# Mutational analysis of a minibinder against a DUF3887 protein

The target was a DUF3887 domain-containing protein from *Pontibacter arcticus*. Its site comprised an N-terminal helix, a strand available for backbone pairing and the loop following that strand. All structures and binding effects described here were computed, and none was measured.

Target sequence: MAVLLHGALQGSDFSLLQPYIPTKQVYDKLMQLGNAPVRESLLLYLPDQIQNDFQKDFSQLLKDGALLEMNWAEAKIKRITADTALVKNTTIIPVKLEIAAYGLPPVPITFNVIRLDGKYYYLGPLQIPNKDLNTPQQKF

Starting 64-residue minibinder: MSEEQRRLEELLEFAIRIVEETKAGRFELDPDDNGNATLYTPKAIYYLRFEDGKIVARERPRNQ

In silico complex, binder last:
Amino acid sequence: MAVLLHGALQGSDFSLLQPYIPTKQVYDKLMQLGNAPVRESLLLYLPDQIQNDFQKDFSQLLKDGALLEMNWAEAKIKRITADTALVKNTTIIPVKLEIAAYGLPPVPITFNVIRLDGKYYYLGPLQIPNKDLNTPQQKF
Amino acid sequence: MSEEQRRLEELLEFAIRIVEETKAGRFELDPDDNGNATLYTPKAIYYLRFEDGKIVARERPRNQ
Repeated sequence: MAVLLHGALQGSDFSLLQPYIPTKQVYDKLMQLGNAPVRESLLLYLPDQIQNDFQKDFSQLLKDGALLEMNWAEAKIKRITADTALVKNTTIIPVKLEIAAYGLPPVPITFNVIRLDGKYYYLGPLQIPNKDLNTPQQKF
Repeated sequence: MSEEQRRLEELLEFAIRIVEETKAGRFELDPDDNGNATLYTPKAIYYLRFEDGKIVARERPRNQ
């Protein structure tokens, strides 16, 4: 998931990510199979908007990188961090990806992944965390 | 996907297996400039290298 996201940023090609974003059917399965904490987390997403919201996040991330003078085409992964106890079905895994162009400080990117029956899917928000995007609309 | 990206994906998959087997709960994976990587877990540090097309891990205790 992290390496695929890096490749999509390098090429400005969101289509690489589309197969790995939950459909409404996948969301409904996650709601059915998840435990109470997972279901509560999933209520933060509108199932018919998950793909559009992630695509908007990706577009905003490209713009934010340009403001930080990031050359996405030449950038390389410097660190991948995941903070999960065990990989289980319907577990939400926060991921941090640090990417740098040559000679520049790494830019942190955060997102979530969720596992369903051995497959991983992207969940938002996809963002640079130090920008503090605590708008009320992002919590819906 | 480039060959560099494919090698990194293999290193990441190997790292995830180590974390799952050791039940470490979290990790940091640091790719280097030689196509290898260092894996940090709460339990140990692993130096991951490609040798003859296979990933070999060398474990170091965190108390050094």

Initially, the binder's first strand paired with target I80 and A82, while binder E28 and D30 formed salt bridges with target R79. The binder's first helix lay against target V3, I77, I80 and V87. Each step mutated the incumbent, the best design so far, and was judged against it.

## Step 1: E9M+K23L+F27V

E9M+K23L+F27V gave a far poorer predicted binder, which could not be placed reliably on the target. Strand residue F27 had rested against target A82, and valine may have been too small there, although the helix and loop mutations could also have contributed.

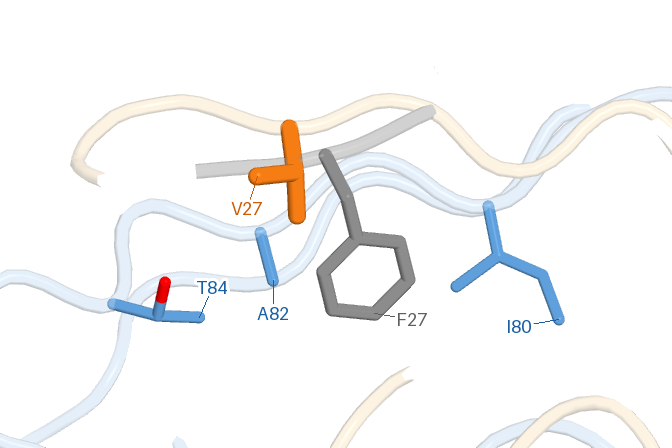
F27V beside target I80, A82 and T84, with the old side chain gray, the new one orange and target residues blue. The close-ups each come from a single predicted structure, whose polar contacts are dashed; a bond that most other predictions lack is treated as absent in the text.

## Step 2: F27L+P31I

F27L+P31I came out ahead in the prediction and became the incumbent. Unlike proline, isoleucine has a backbone NH, and I31 hydrogen-bonded to the backbone of target K78, whose side chain gained a salt bridge with binder D33. Longer strand pairing plausibly outweighed the packing lost between position 27 and target A82.

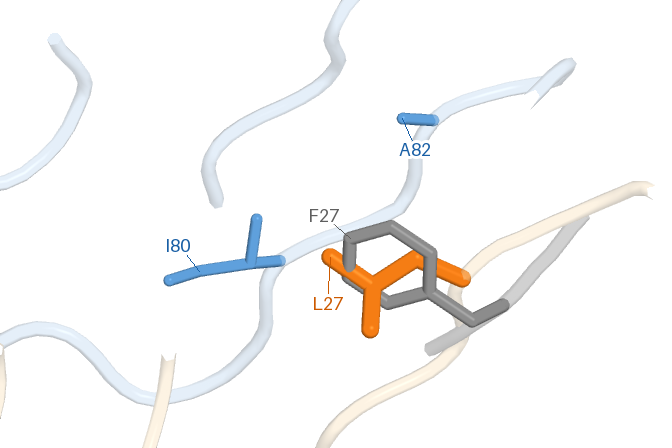
F27L beside target I80 and A82.

## Step 3: G35L+E59Y

G35L+E59Y left the prediction essentially unchanged and was not retained. These positions, on the binder's second and fourth strands, made no persistent target contact before or after.

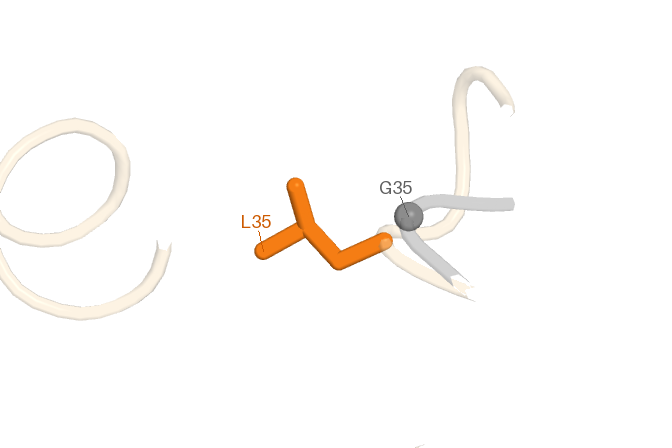
G35L, with no target residue near enough to draw.

## Step 4: E20K+L29Y

E20K+L29Y came out behind in the prediction. Helix residue K20 reached target L86 and strand residue Y29 packed against target I80, but binder L8 left target I77 and binder E4 lost its salt bridge to target K76. The bulky tyrosine may have displaced the helix.

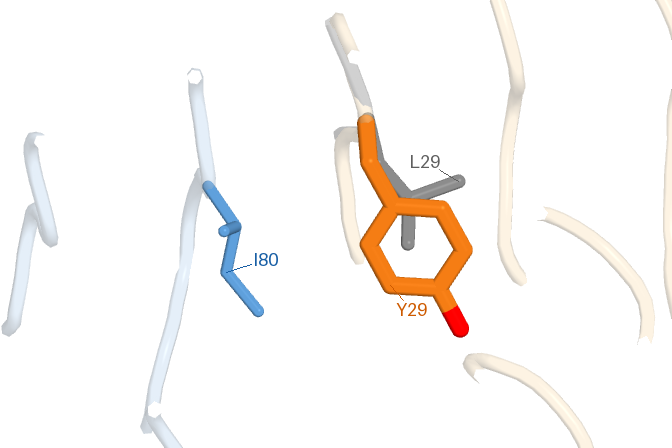
L29Y beside target I80.

## Step 5: Q5M+L27F+E28I

Q5M+L27F+E28I was a poorer predicted binder. On the strand, F27 regained packing with target A82 and I28 leaned on target R79, while helix position 5 lost its hydrogen bond to target Q10. Removing that bond, or the negative charge near the arginine, may have outweighed the added packing.

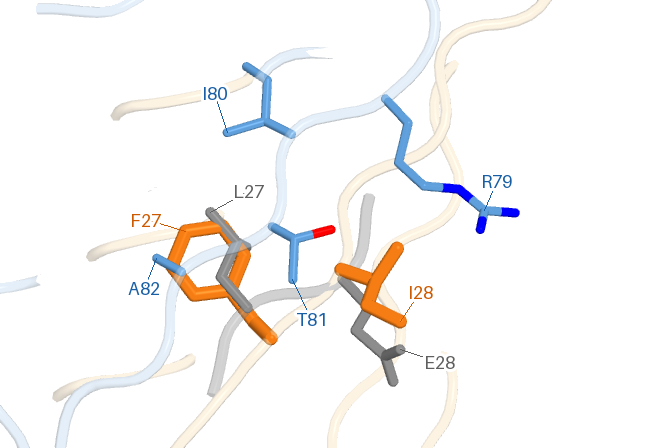
L27F+E28I beside target R79, I80, T81 and A82.

## Step 6: L12E+L27F

L12E+L27F produced a better predicted binder and was carried forward. Helix residue L12 had touched target I80, whereas E12 hydrogen-bonded to the backbone of target M1, A2 and V3. A carboxylate suits the free NH groups at the start of a helix, suggesting a capping interaction. F27 covered target I80 and A82, and binder E20 gained a salt bridge to target R115 and a hydrogen bond to target Y120.

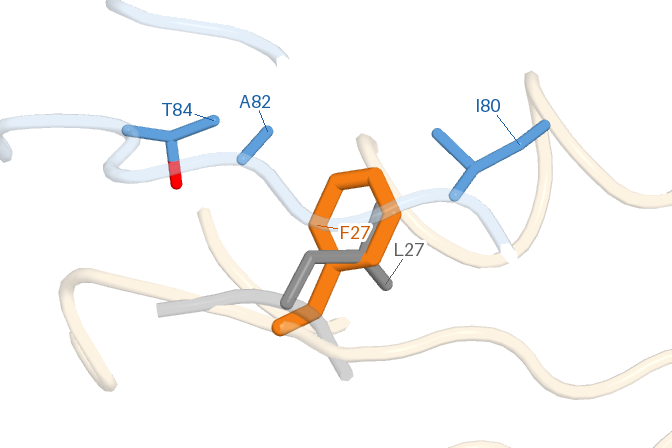
L27F beside target I80, A82 and T84.

## Step 7: E4I+L29Y

E4I+L29Y fell far behind in the prediction, yielding no dependable complex. Isoleucine removed the helix charge that had paired with target K76, and tyrosine may have crowded the strand where L29 had met target I80.

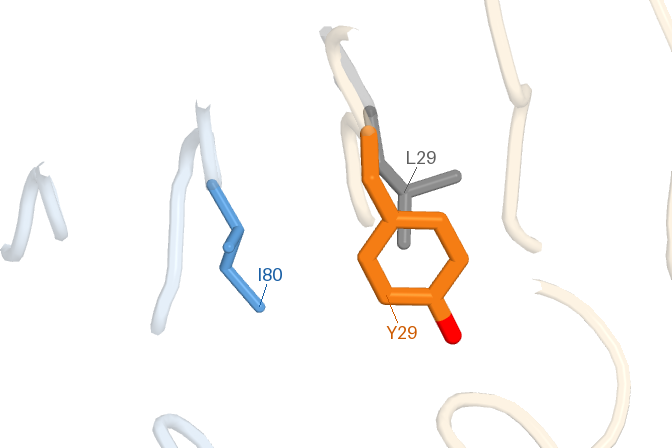
L29Y beside target I80.

## Step 8: E9L+G25P+E28Q

E9L+G25P+E28Q came out ahead in the prediction and replaced the incumbent. L9 offered target V3 a hydrophobic partner on the helix. In the loop, P25 and A24 added hydrogen bonds to target T84, perhaps because proline restrained the backbone. Strand residue Q28 still lay against target R79, without the salt bridge. No single mutation could be credited.

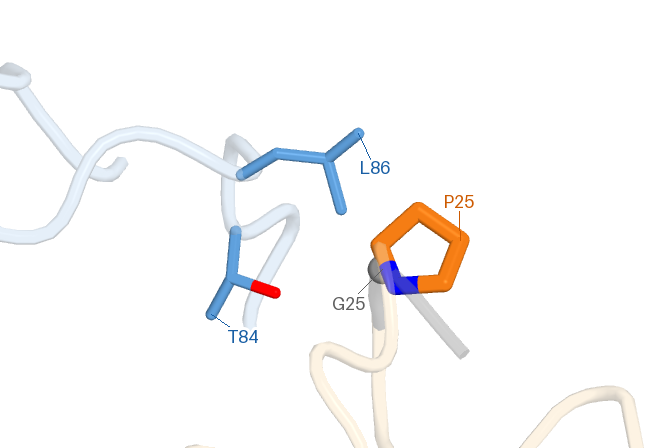
G25P beside target T84 and L86.

## Step 9: E20K+F27L

With E20K+F27L, the design became a poorer predicted binder. Lysine lost the glutamate's bonds to target R115 and Y120 and put a positive charge beside the arginine, probably causing repulsion. L27 kept its strand pairing but gave up packing against target A82 and T84.

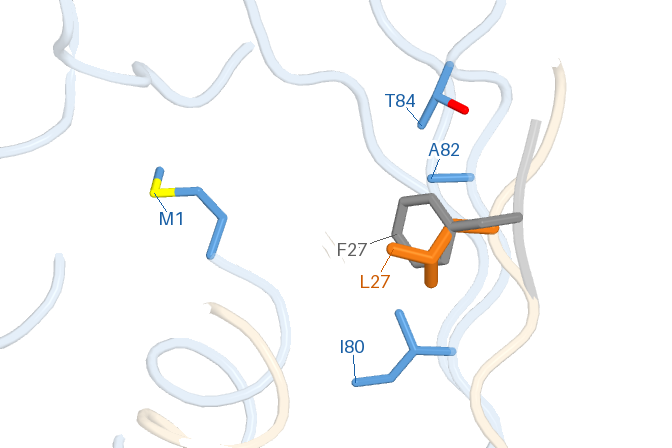
F27L beside target M1, I80, A82 and T84.

## Step 10: L8V+E20I+Q28S

The prediction put L8V+E20I+Q28S far behind. I20 exchanged polar bonds to target R115 and Y120 for contact with target V87, and the shorter V8 only grazed target V3. S28 left target R79 to hydrogen-bond with target T81. The new contacts apparently could not replace the helix's lost anchors.

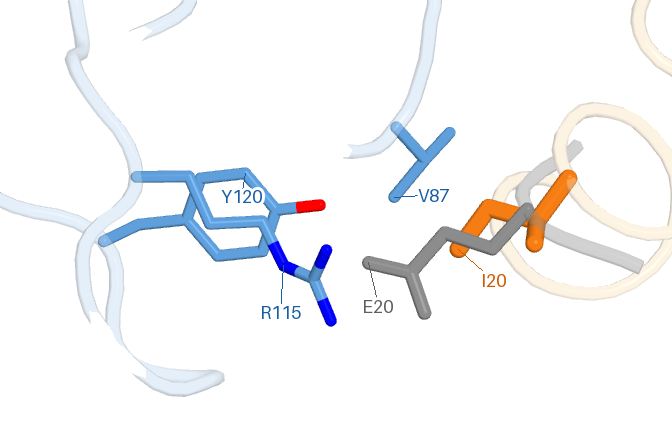
E20I beside target V87, R115 and Y120.

## Step 11: F27L+I31P

F27L+I31P came out about level in the prediction, and the incumbent stayed. L27 covered less of the target, and both the backbone bond and binder D33's salt bridge to target K78 disappeared. New packing by binder Q28 on target T81 and binder D30 on target R79 may have compensated.

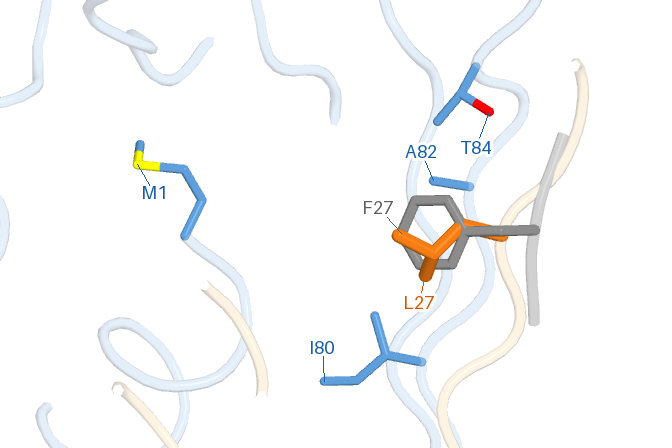
F27L beside target M1, I80, A82 and T84.

## Step 12: L9I+F27L

L9I+F27L made a poorer predicted binder. I9 still met target V3, but L27 no longer packed against target I80 or A82. Either that loss or isoleucine's lower helix propensity could have been responsible.

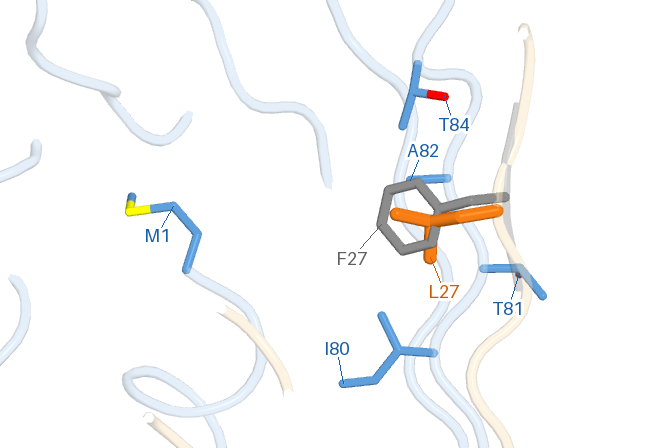
F27L beside target M1, I80, T81, A82 and T84.

## Step 13: E12T+P25L+R26Y

E12T+P25L+R26Y was a much poorer predicted binder. Short, neutral T12 did not cap the target helix, and binder E20 lost its salt bridge to target R115. L25 gained contact with target A85, but positions 25 and 26 gave up some hydrogen bonding to target T84, so both helix and loop were probably less secure.

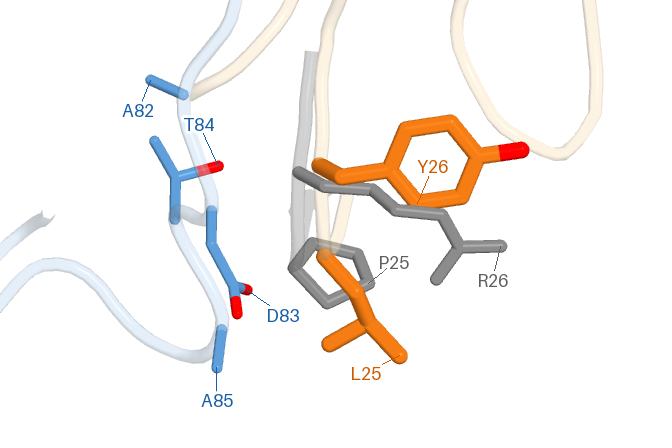
P25L+R26Y beside target A82, D83, T84 and A85.

## Step 14: E12Y+I31Q

E12Y+I31Q finished far behind in the prediction. Y12 lay against target V3 and I80 without the capping bonds, and the salt bridge to target R115 vanished again. Q31 preserved strand pairing but lost hydrophobic contact with target I77. Aromatic packing seemed a poor substitute for the cap.

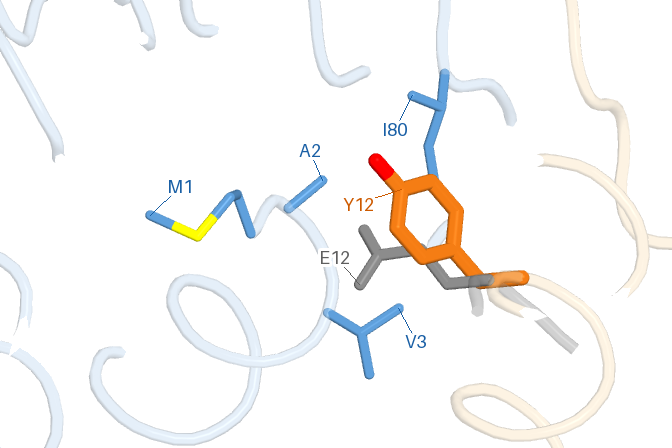
E12Y beside target M1, A2, V3 and I80.

## Step 15: E4R+R26I+L29V

E4R+R26I+L29V gave a far poorer predicted binder with no reliable placement, leaving the cause uncertain. R4 may have repelled target K76, while the strand mutations altered residues that had hydrogen-bonded to target T84 and packed against target I80.

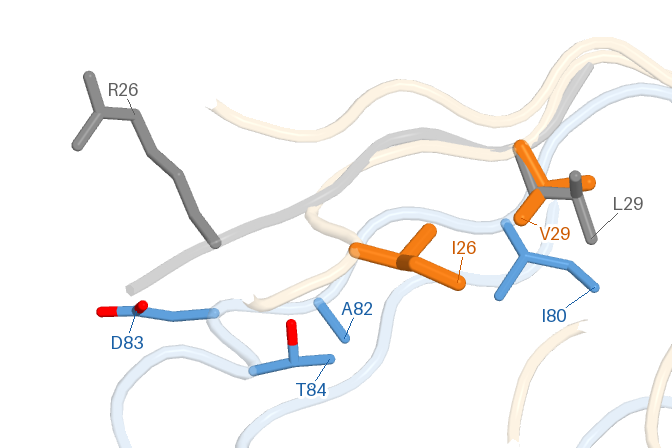
R26I+L29V beside target I80, A82, D83 and T84.

## Step 16: E12L+L29V

E12L+L29V came out far behind in the prediction. L12 returned to target I80, and both the cap and the salt bridge to target R115 were lost, again suggesting that they were coupled. V29 kept its backbone bond, but neither it nor binder F27 packed against target I80.

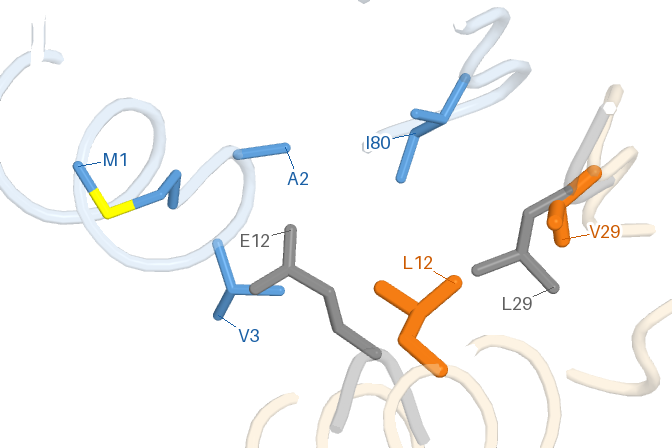
E12L+L29V beside target M1, A2, V3 and I80.

## Step 17: E4K+L8F

E4K+L8F yielded a poorer predicted binder. On the helix, the larger F8 reached target I77 as well as V3, but K4 sat close to target K76. Repulsion between the lysines may have outweighed the extra packing.

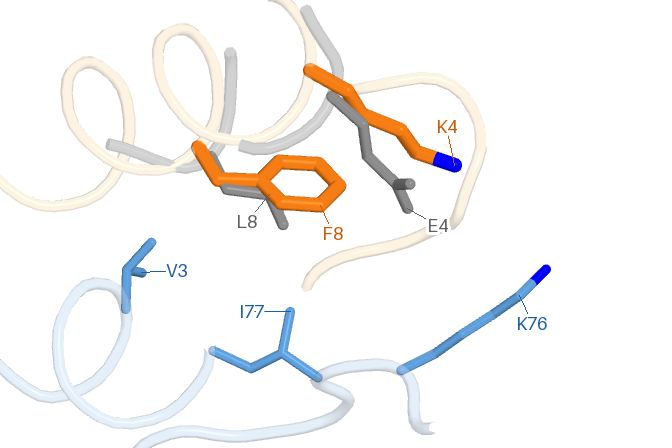
E4K+L8F beside target V3, K76 and I77.

## Step 18: L9H+K23L+D30M

The prediction placed L9H+K23L+D30M behind. H9 added contact with target L4 and loop residue L23 with target V87, while M30 replaced a salt bridge to target R79 with packing. Losing that charge pair, or placing polar histidine against hydrophobic residues, plausibly explained the decline.

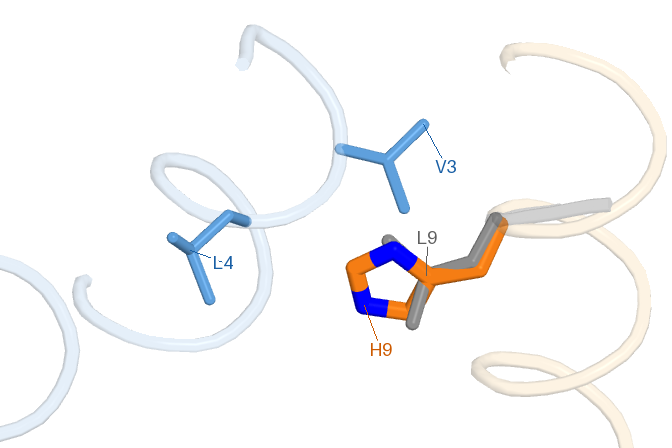
L9H beside target V3 and L4.

## Step 19: Q5M+Q28T

Q5M+Q28T roughly matched the incumbent in the prediction and was not kept. M5 packed against target V3 and G7, which glutamine had only brushed, and T28 maintained contact with target R79. The contacts did not explain why the added packing brought no gain.

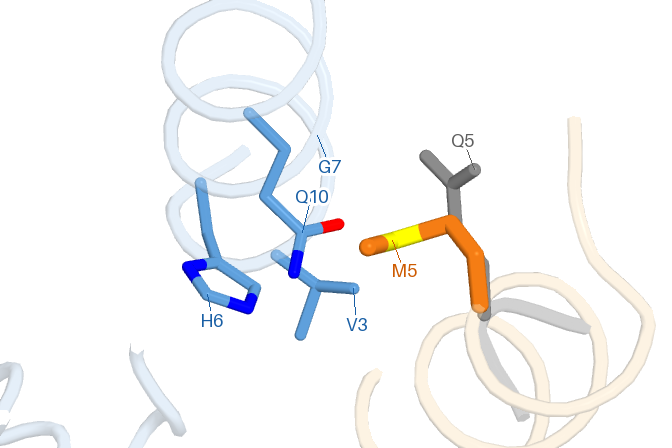
Q5M beside target V3, H6, G7 and Q10.

## The resulting design: E9L+L12E+G25P+E28Q+P31I

The incumbent from step 8 was the best overall. It was a far better predicted binder than the starting design, and its interface was modelled with confidence.

Final sequence: MSEEQRRLLELEEFAIRIVEETKAPRFQLDIDDNGNATLYTPKAIYYLRFEDGKIVARERPRNQ

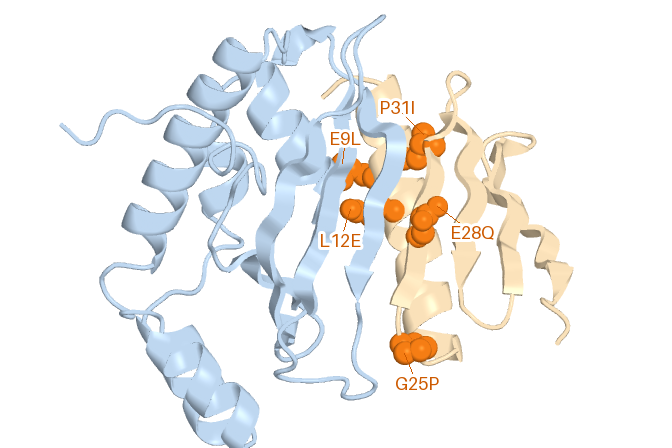
The final complex, with the target pale blue, the binder pale orange and side chains differing from the start as orange spheres.

The predictions favored a binder helix anchored by two glutamates, with E12 capping the target's N-terminal helix and E20 engaging target R115 and Y120. Once these contacts had formed, every variant replacing either fell behind, although always alongside other mutations. Hydrophobic residues completed this face, with L8 and L9 against target V3 and I16 against target Y120.

Along the paired binder strand, the predictions favored phenylalanine at 27 and leucine at 29 over target I80, aspartate at 30 opposite target R79, and a preceding proline at 25 near target T84. Binder I31 extended the pairing, but neither it nor F27 proved indispensable. Disfavored designs included those with positive charge at binder positions 4 or 20, tyrosine or valine at 29, or hydrophobic replacements for the acidic anchors.